# Shaping a nanobody against a DUF3168 protein

The target is a DUF3168 domain-containing protein: MKSLEVGKEIYSLLNGDARLTTLVENKIYPIIVEKETTYPFIVYKRSNIIPDYTKDFHLKDNVIIDIICVSNDYAQGIEIAEIVRDILEDKRTKDIQSIKLESADEDFIDDAYVQTLSFNLTINK

The starting nanobody, numbered sequentially rather than by antibody convention: QLQLVESGGGLVQAGGSMRLSCAASRNLYFYFMGWHRQAPGKQRELVAKIEFGVPDYADSVKGRFTISRDNTKNTVYLQMNSLKVEDTAVYYCAAFNWLFYRFYWGQGTQVTVSS

Predicted complex (target, then binder):
């Protein structure tokens, strides 16, 4: 599976959750936001592909997907991030063997709160 | 409020080399980076950009210039080789914040290529 195909799967999972879409509506963007978007919104992007052949003889790809939750309200940003984590962490699909939260980072950039969740997706070849 | 500071410009003879640096005031995770230049009496033009680690160049500088970024130092570089008098310009570091759709510019650094 190619990295762009994984992004479609992630979008489908996020957009399919009513708790999340009640908060962000359809403002779940790949990579670059729309110029006129409003808070809150989500951006997702692949940050890395790491081949994994640790303890076994089979090469697996680990795809790092960043889910970036943006809000002008800190508590709302946390709420969105926690819902995203609940949707994705430990999720299995037809194409995704596992999803693990690898890191969470928060920042205040320009005039908004930013919660960045980095998920490690294991993809069998 | 991203701040960009260029350095490394100056006088160089044609055929020579020069490396420009652009120091950013914060990490560049949310930014695409680039270099533009403006020659006297001309409009500012894109020289090189790097988006998601993929460089792209203006035709006039392909094979001579190399853009790179070092995220650990929050710094972007422009290596300029085989310089020509036509490369004489003020060079500007530029950033595009893809999360907020905002552009940022440095103050510029002069590059003068003498024959």
């Amino acid at each position: 599976m190619k990295s762009l195909e994984v992004g479609k799967e992630i979008y489908s999972l996020l957009n399919g959750d009513a708790r999340l879409t009640t908060l962000v509506e359809n403002k779940i963007y790949p990579i670059i936001v729309e110029k006129e978007t409003t808070y809150p919104f989500i951006v997702y992007k692949r940050s890395n592909i790491i081949p994994d052949y640790t303890k076994d003889f089979h090469l697996k790809d680990n795809v790092i997907i960043d889910i970036i939750c943006v809000s002008n309200d800190y508590a709302q940003g946390i709420e969105i991030a926690e819902i995203v984590r609940d949707i994705l962490e430990d999720k299995r699909t037809k194409d995704i063997q596992s999803i693990k939260l690898e890191s969470a980072d928060e920042d205040f950039i320009d005039d908004a709160y930013v919660q960045t969740l980095s998920f490690n997706l294991t993809i069998n070849k | 409020q991203l701040q960009l500071v260029e350095s490394g410009g100056g006088l160089v003879q044609a055929g020579g080399s020069m490396r420009l640096s652009c120091a950013a005031s914060r990490n560049l995770y949310f930014y695409f980076m680039g270099w533009h230049r403006q020659a006297p009496g001309k409009q500012r033009e894109l020289v090189a950009k790097i988006e998601f680690g993929v460089p792209d160049y203006a035709d006039s500088v392909k094979g001579r210039f190399t853009i790179s970024r070092d995220n650990t130092k929050n710094t972007v570089y422009l290596q300029m080789n085989s310089l020509k008098v036509e490369d004489t310009a003020v060079y500007y570091c530029a950033a595009f914040n893809w999360l907020f759709y905002r552009f940022y510019w440095g103050q510029g650094t002069q590059v003068t290529v003498s024959s």

Nothing here is measured in a lab: the structures and the effect of every swap are computed predictions.

## CDR3 and CDR1 at the target's strands

The first trial pits F100W against the starting design, and the predicted advantage in binding goes to the start. The binder's Phe100 rests against target residues Tyr39, Val70, Ile109 and Ala112. With tryptophan there, no reliable pose emerges, perhaps because the double ring is too bulky for the space. The start remains the template, meaning the best design so far, on which each swap is made.

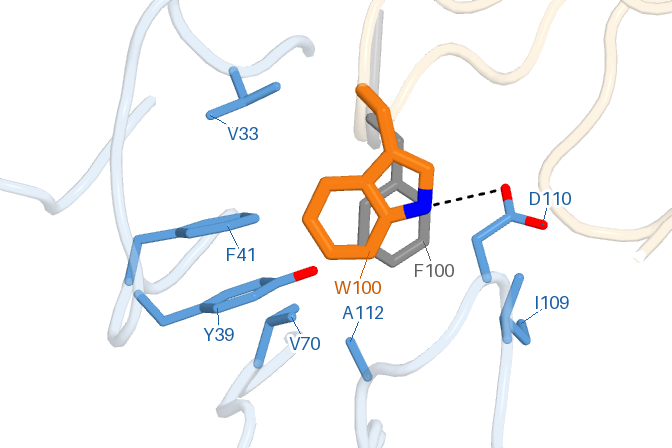
F100W is shown with the old side chain in gray, the new one in orange, and target residues including Tyr39, Val70, Ile109 and Ala112 in blue. In every panel, a dashed line is a polar contact in that particular model; only those that persist from model to model count as bonds in the text.

For Y29L, the predicted change in binding is essentially none. Tyr29 in CDR1 forms a hydrogen bond with the target's Asp66, while leucine has no hydroxyl and finds no lasting contact. That bond seems to contribute little, and the template stays.

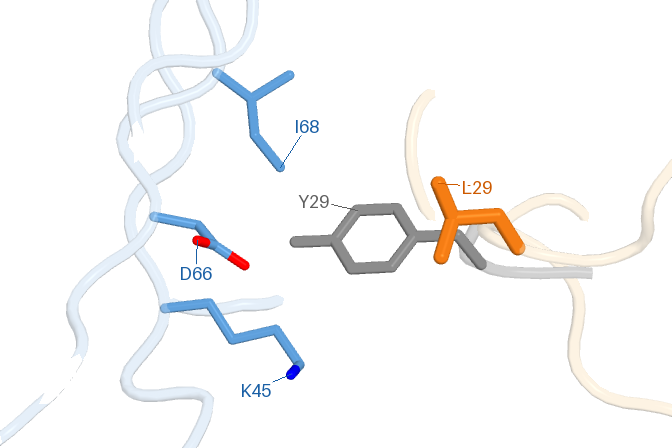
Y29L appears beside the target's Lys45, Asp66 and Ile68.

The F30M variant's computed affinity is far lower than the template's. The binder's Phe30 lies against the target's Ile68 and Ile109, and methionine leaves the complex without a dependable pose. Both side chains are hydrophobic, so greasiness alone is apparently not enough here.

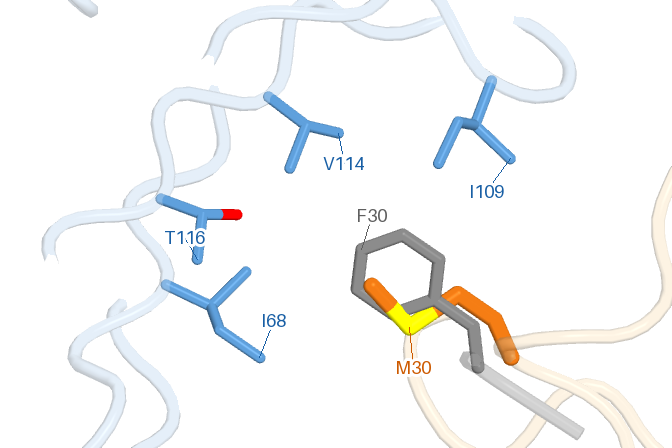
F30M is drawn with target residues Ile68, Ile109, Val114 and Thr116.

Y104N modifies the binder next, and its predicted affinity rises. Tyr104 in CDR3 hydrogen-bonds to the target's Asp110, whereas asparagine has no consistent partner. A backbone hydrogen bond between binder Trp98 and target Val33 also disappears. These losses don't explain the gain, but Y104N joins the template.

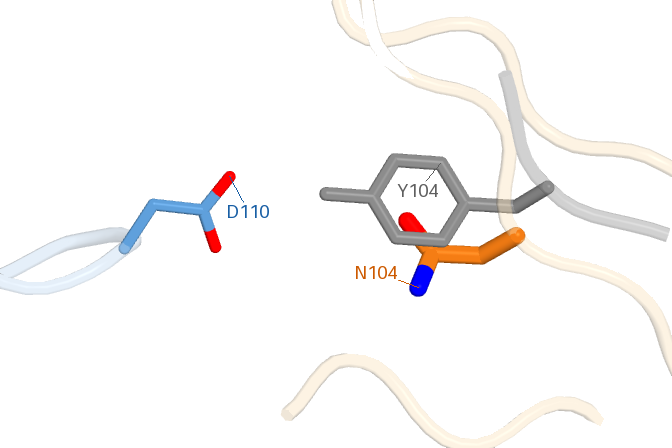
Y104N is shown near the target's Asp110.

L99I versus the new template: a large predicted advantage to the template. The binder's Leu99 sits in a hydrophobic patch on the target's strands, made of Phe41, Val43, Ile68, Val70 and Val114. The isoleucine variant cannot be placed with confidence. Isoleucine is the same size but branches closer to the backbone, a shape that may fit poorly in this version of the loop.

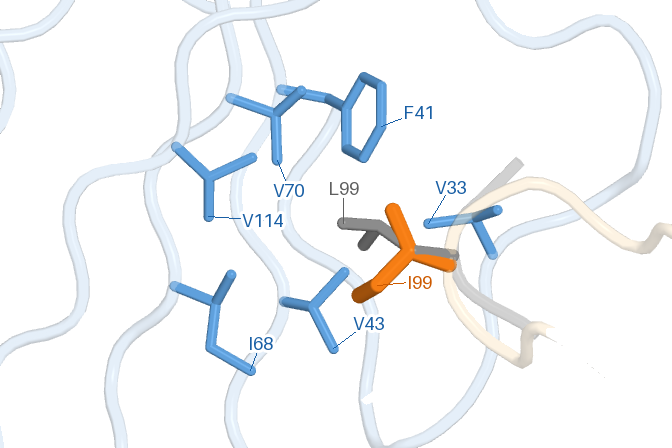
L99I sits among target residues including Phe41, Val43, Ile68, Val70 and Val114.

The modelled effect of L99D on binding is a steep decrease. Leucine's contacts with the patch give way to an uncertain pose. Aspartate would have to shed water and bury a negative charge among nonpolar side chains, which is probably the cost.

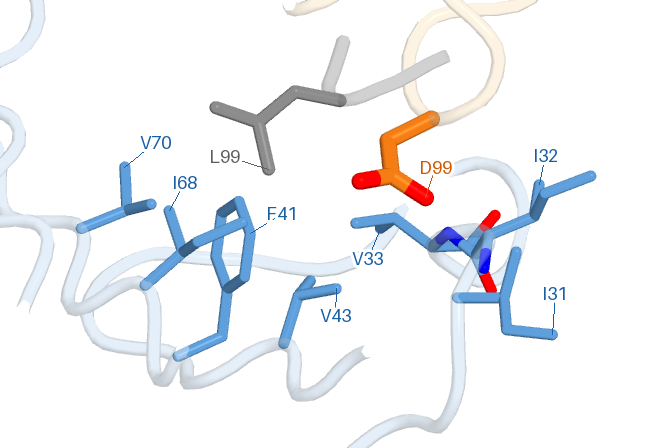
L99D is laid onto the earlier design's pose, near target residues Phe41, Val43, Ile68 and Val70.

Compared with the template, the W98Y variant is expected to bind much more weakly. The binder's Trp98 touches target Lys45 and Ile68. Tyrosine keeps Lys45, trades Ile68 for Ile32 and restores the backbone bond to Val33. Elsewhere, binder Phe96 gains target Ile32, and binder Leu99 loses target Val70. This mix of gains and losses doesn't clearly account for so large a drop.

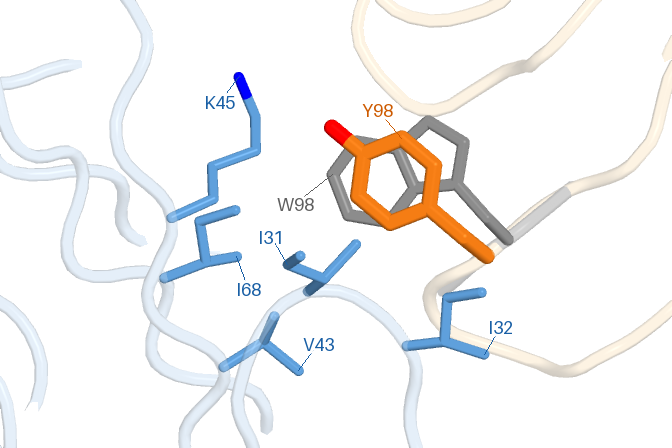
W98Y is pictured with the target's Ile31, Ile32, Val43, Lys45 and Ile68.

With F30G, the binder's predicted affinity falls sharply. In this template its Phe30 covers target Ile68, Ile109 and Val114, and the glycine variant yields no trustworthy pose. Glycine removes the side chain and frees the backbone, and either change could unsettle CDR1.

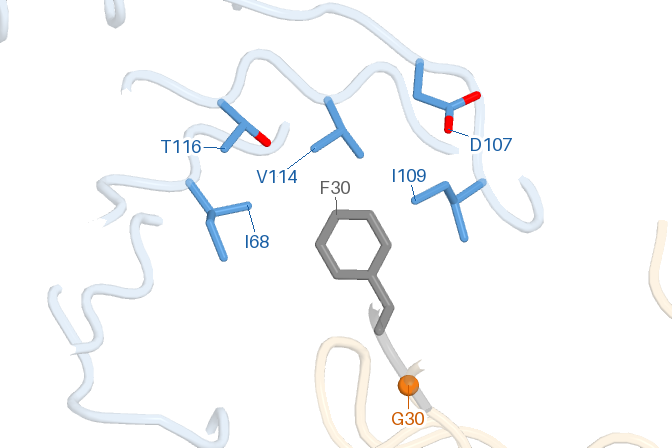
F30G is shown with target residues including Ile68, Ile109 and Val114.

Between F100L and the template, predicted binding favors the variant. The binder's Phe100 contacts target Tyr39, Val70, Ile109, Asp110 and Ala112, and leucine keeps only the last three. Its neighbors gain, however: binder Trp98 picks up target Ile32 and the backbone bond to Val33, and binder Tyr101 now leans on Val33 too.

A smaller side chain may let CDR3 settle closer to that target loop, which would also fit tryptophan's poorer showing at position 100. F100L is carried forward alongside Y104N.

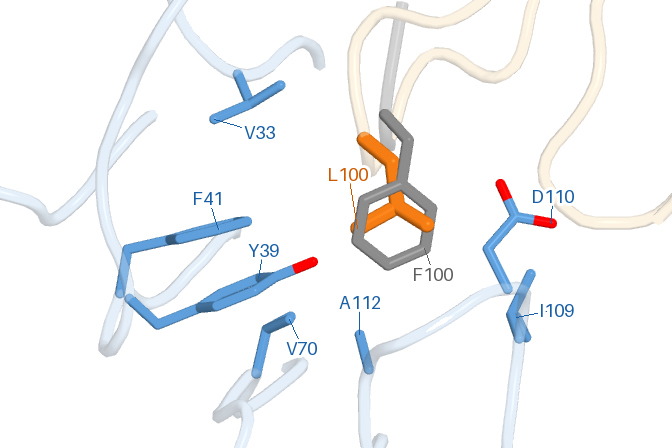
F100L appears with target residues including Tyr39, Val70, Ile109, Asp110 and Ala112.

For L99R, the computed change in binding is a large decrease. The binder's Leu99 now nestles against target Val43, Ile68, Val70 and Val114, while arginine gives no convincing pose. As with aspartate, the likely trouble is a charge with nothing in the patch to balance it.

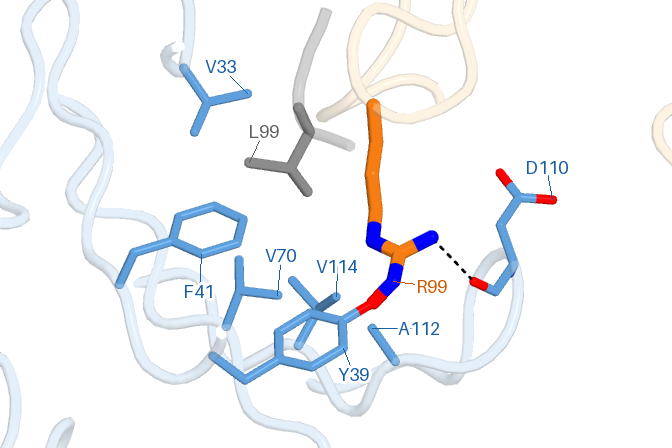
R99, the product of L99R, is drawn near the target's Tyr39, Phe41, Val70, Asp110 and Val114.

## The target's acidic loop

The R102K variant's affinity, as modelled, is lower than the template's. The binder's Arg102 forms salt bridges with target Asp110 and Asp111, plus a hydrogen bond to Tyr39. Lysine keeps the salt bridges but loses the hydrogen bond. Positive charge seems to do only part of the job, since arginine's broad guanidinium group can reach partners that lysine's single amine misses.

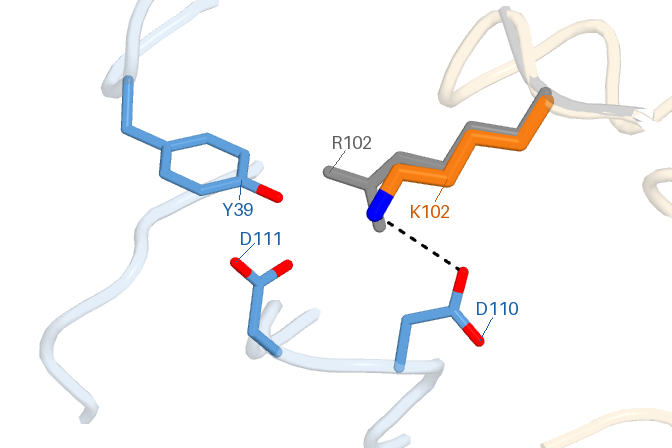
R102K is shown with the target's Tyr39, Asp110 and Asp111.

## CDR1 beside the target's Ile109

F30P alters the binder, and its predicted affinity holds about steady. Phe30 in this template touches target Ile68 and Ile109, and proline retains only Ile109. Binder Arg26 also loses its contact with Ile109, and binder Tyr29 its bond to target Asp66.

The contacts don't explain why proline is tolerated when methionine and glycine fare so badly. Its rigid ring may help hold the loop in shape, though those swaps were made on earlier templates. Phe30 stays.

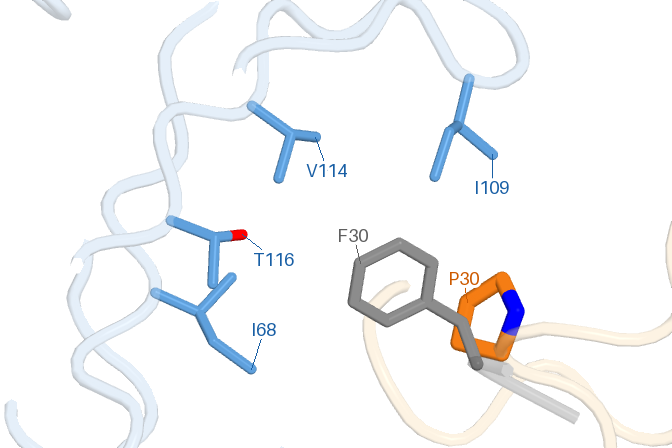
F30P is pictured beside target residues Ile68, Ile109, Val114 and Thr116.

Y31R against the template: the template has by far the better predicted binding. The binder's Tyr31 only grazes target Ile109, yet arginine leaves the pose unresolved. So light a contact cannot explain the result. Tyrosine might support the binder's own loops, or the added charge might be unwelcome here.

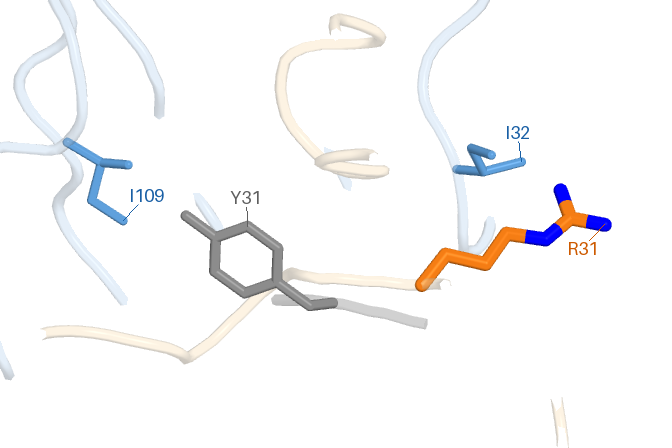
Y31R appears with the target's Ile32 and Ile109.

## CDR3 along the target's Ile32 loop and nearby strands

The expected effect of F96R is a decrease in binding. The binder's Phe96 rests on target Ile32, whereas arginine makes no stable contact. Binder Phe52 picks up Ile32, but binder Tyr101 loses target Val33. This nonpolar stretch of the target plausibly suits a hydrophobic ring better than a charge.

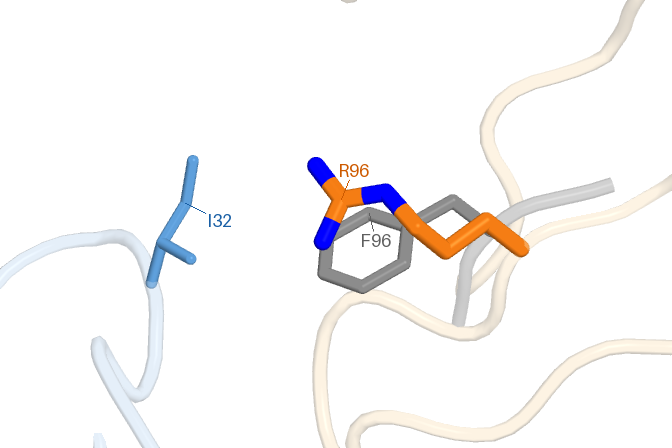
F96R is drawn next to the target's Ile32.

The W98S variant's predicted affinity is about the same as the template's. Serine gives up tryptophan's contacts with target Lys45 and Ile68 but keeps Ile32 and the backbone bond to Val33. Around it, binder Tyr29, Leu100 and Tyr101 gain target Lys45, Tyr39 and Ile32 respectively, while binder Phe52 loses Lys45 and Leu99 loses Val70.

A large ring appears dispensable in this template, perhaps because the neighbors compensate. Tyrosine's earlier setback came with the same backbone bond in place, so that bond is no guarantee. Trp98 is retained.

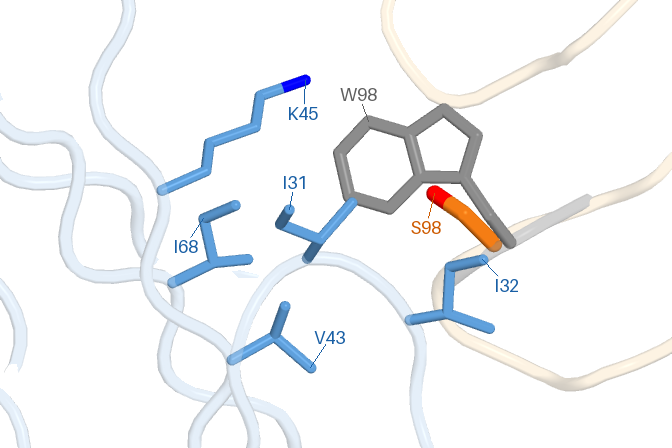
W98S is shown with target residues Ile31, Ile32, Val43, Lys45 and Ile68.

L99I is applied again, now to the template carrying Leu100, and the computed affinity rises. Like leucine, isoleucine contacts target Val43, Ile68 and Val114, though it drops Val70, so the contacts alone don't explain the gain.

The same swap was strongly unfavorable earlier, and the two templates differ only by F100L. The adjacent side chains probably have to fit together, with leucine at 100 allowing a shape at 99 that phenylalanine does not. L99I enters the template.

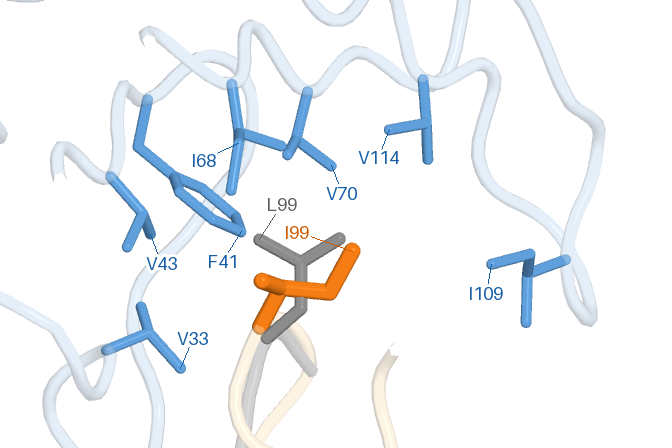
L99I is pictured with target residues including Val43, Ile68, Val70 and Val114.

I99Y versus this template: a wide predicted margin for the template. The binder's Ile99 fits against target Val43, Ile68 and Val114, while tyrosine produces no credible pose. Its long ring and polar hydroxyl are probably more than the patch can accommodate.

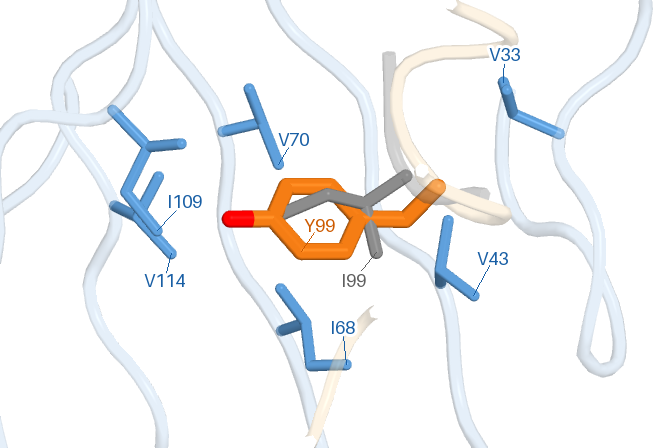
I99Y appears among target residues including Val43, Ile68, Val70 and Val114.

## The CDR2 loop

For P55T, the modelled change in binding is negligible. Neither proline nor threonine at this binder position keeps any contact with the target, which likely explains the tie. The template is unchanged.

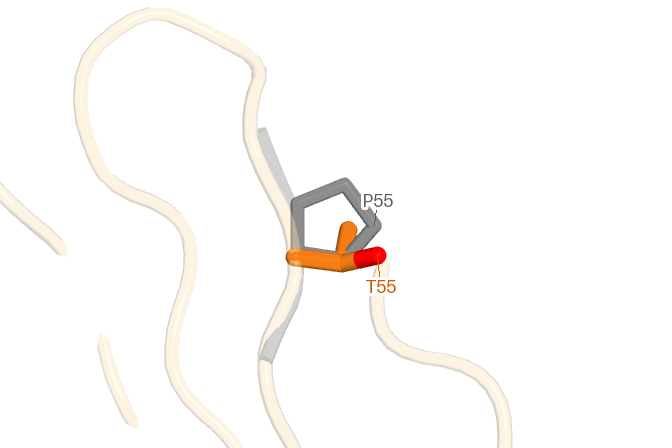
P55T is shown alone, with no target residue close enough to draw.

## The whole interface

The best design overall carries Y104N, F100L and L99I. It is predicted to bind far better than the start, and its interface is modelled with confidence.

Its sequence: QLQLVESGGGLVQAGGSMRLSCAASRNLYFYFMGWHRQAPGKQRELVAKIEFGVPDYADSVKGRFTISRDNTKNTVYLQMNSLKVEDTAVYYCAAFNWILYRFNWGQGTQVTVSS

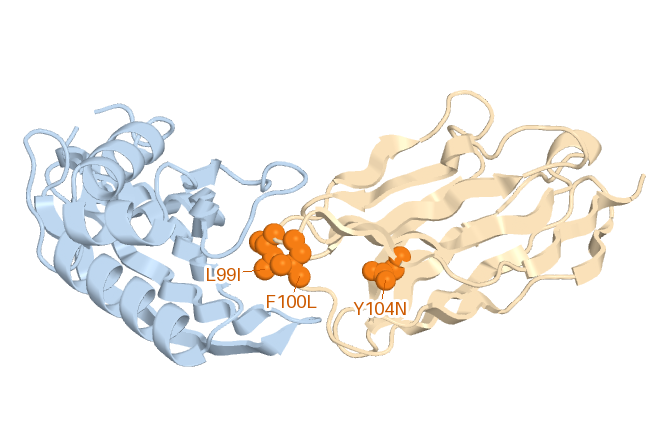
The final complex shows the target in pale blue and the binder in pale orange, with the side chains changed by L99I, F100L and Y104N as orange spheres.

The predictions favor compact aliphatic side chains at the heart of CDR3: Ile99 on the target's Val43, Ile68 and Val114, and Leu100 on its Ile109 and Ala112. Choose these as a pair, because isoleucine at 99 helps beside Leu100 and hurts badly beside Phe100.

Around that center, they favor a hydrophobic ring at binder position 96 against target Ile32, and arginine at 102 to engage target Asp110, Asp111 and Tyr39 together. Asparagine beats tyrosine at binder position 104, for reasons the contacts don't reveal. Position 98, whose backbone pairs with target Val33, accepts tryptophan or serine, and position 30, beside target Ile109, accepts phenylalanine or proline.

On the templates tried, the predictions argue against a charge or tyrosine at binder position 99, tryptophan at 100, tyrosine at 98, methionine or glycine at 30, arginine at 31 or 96, and lysine at 102.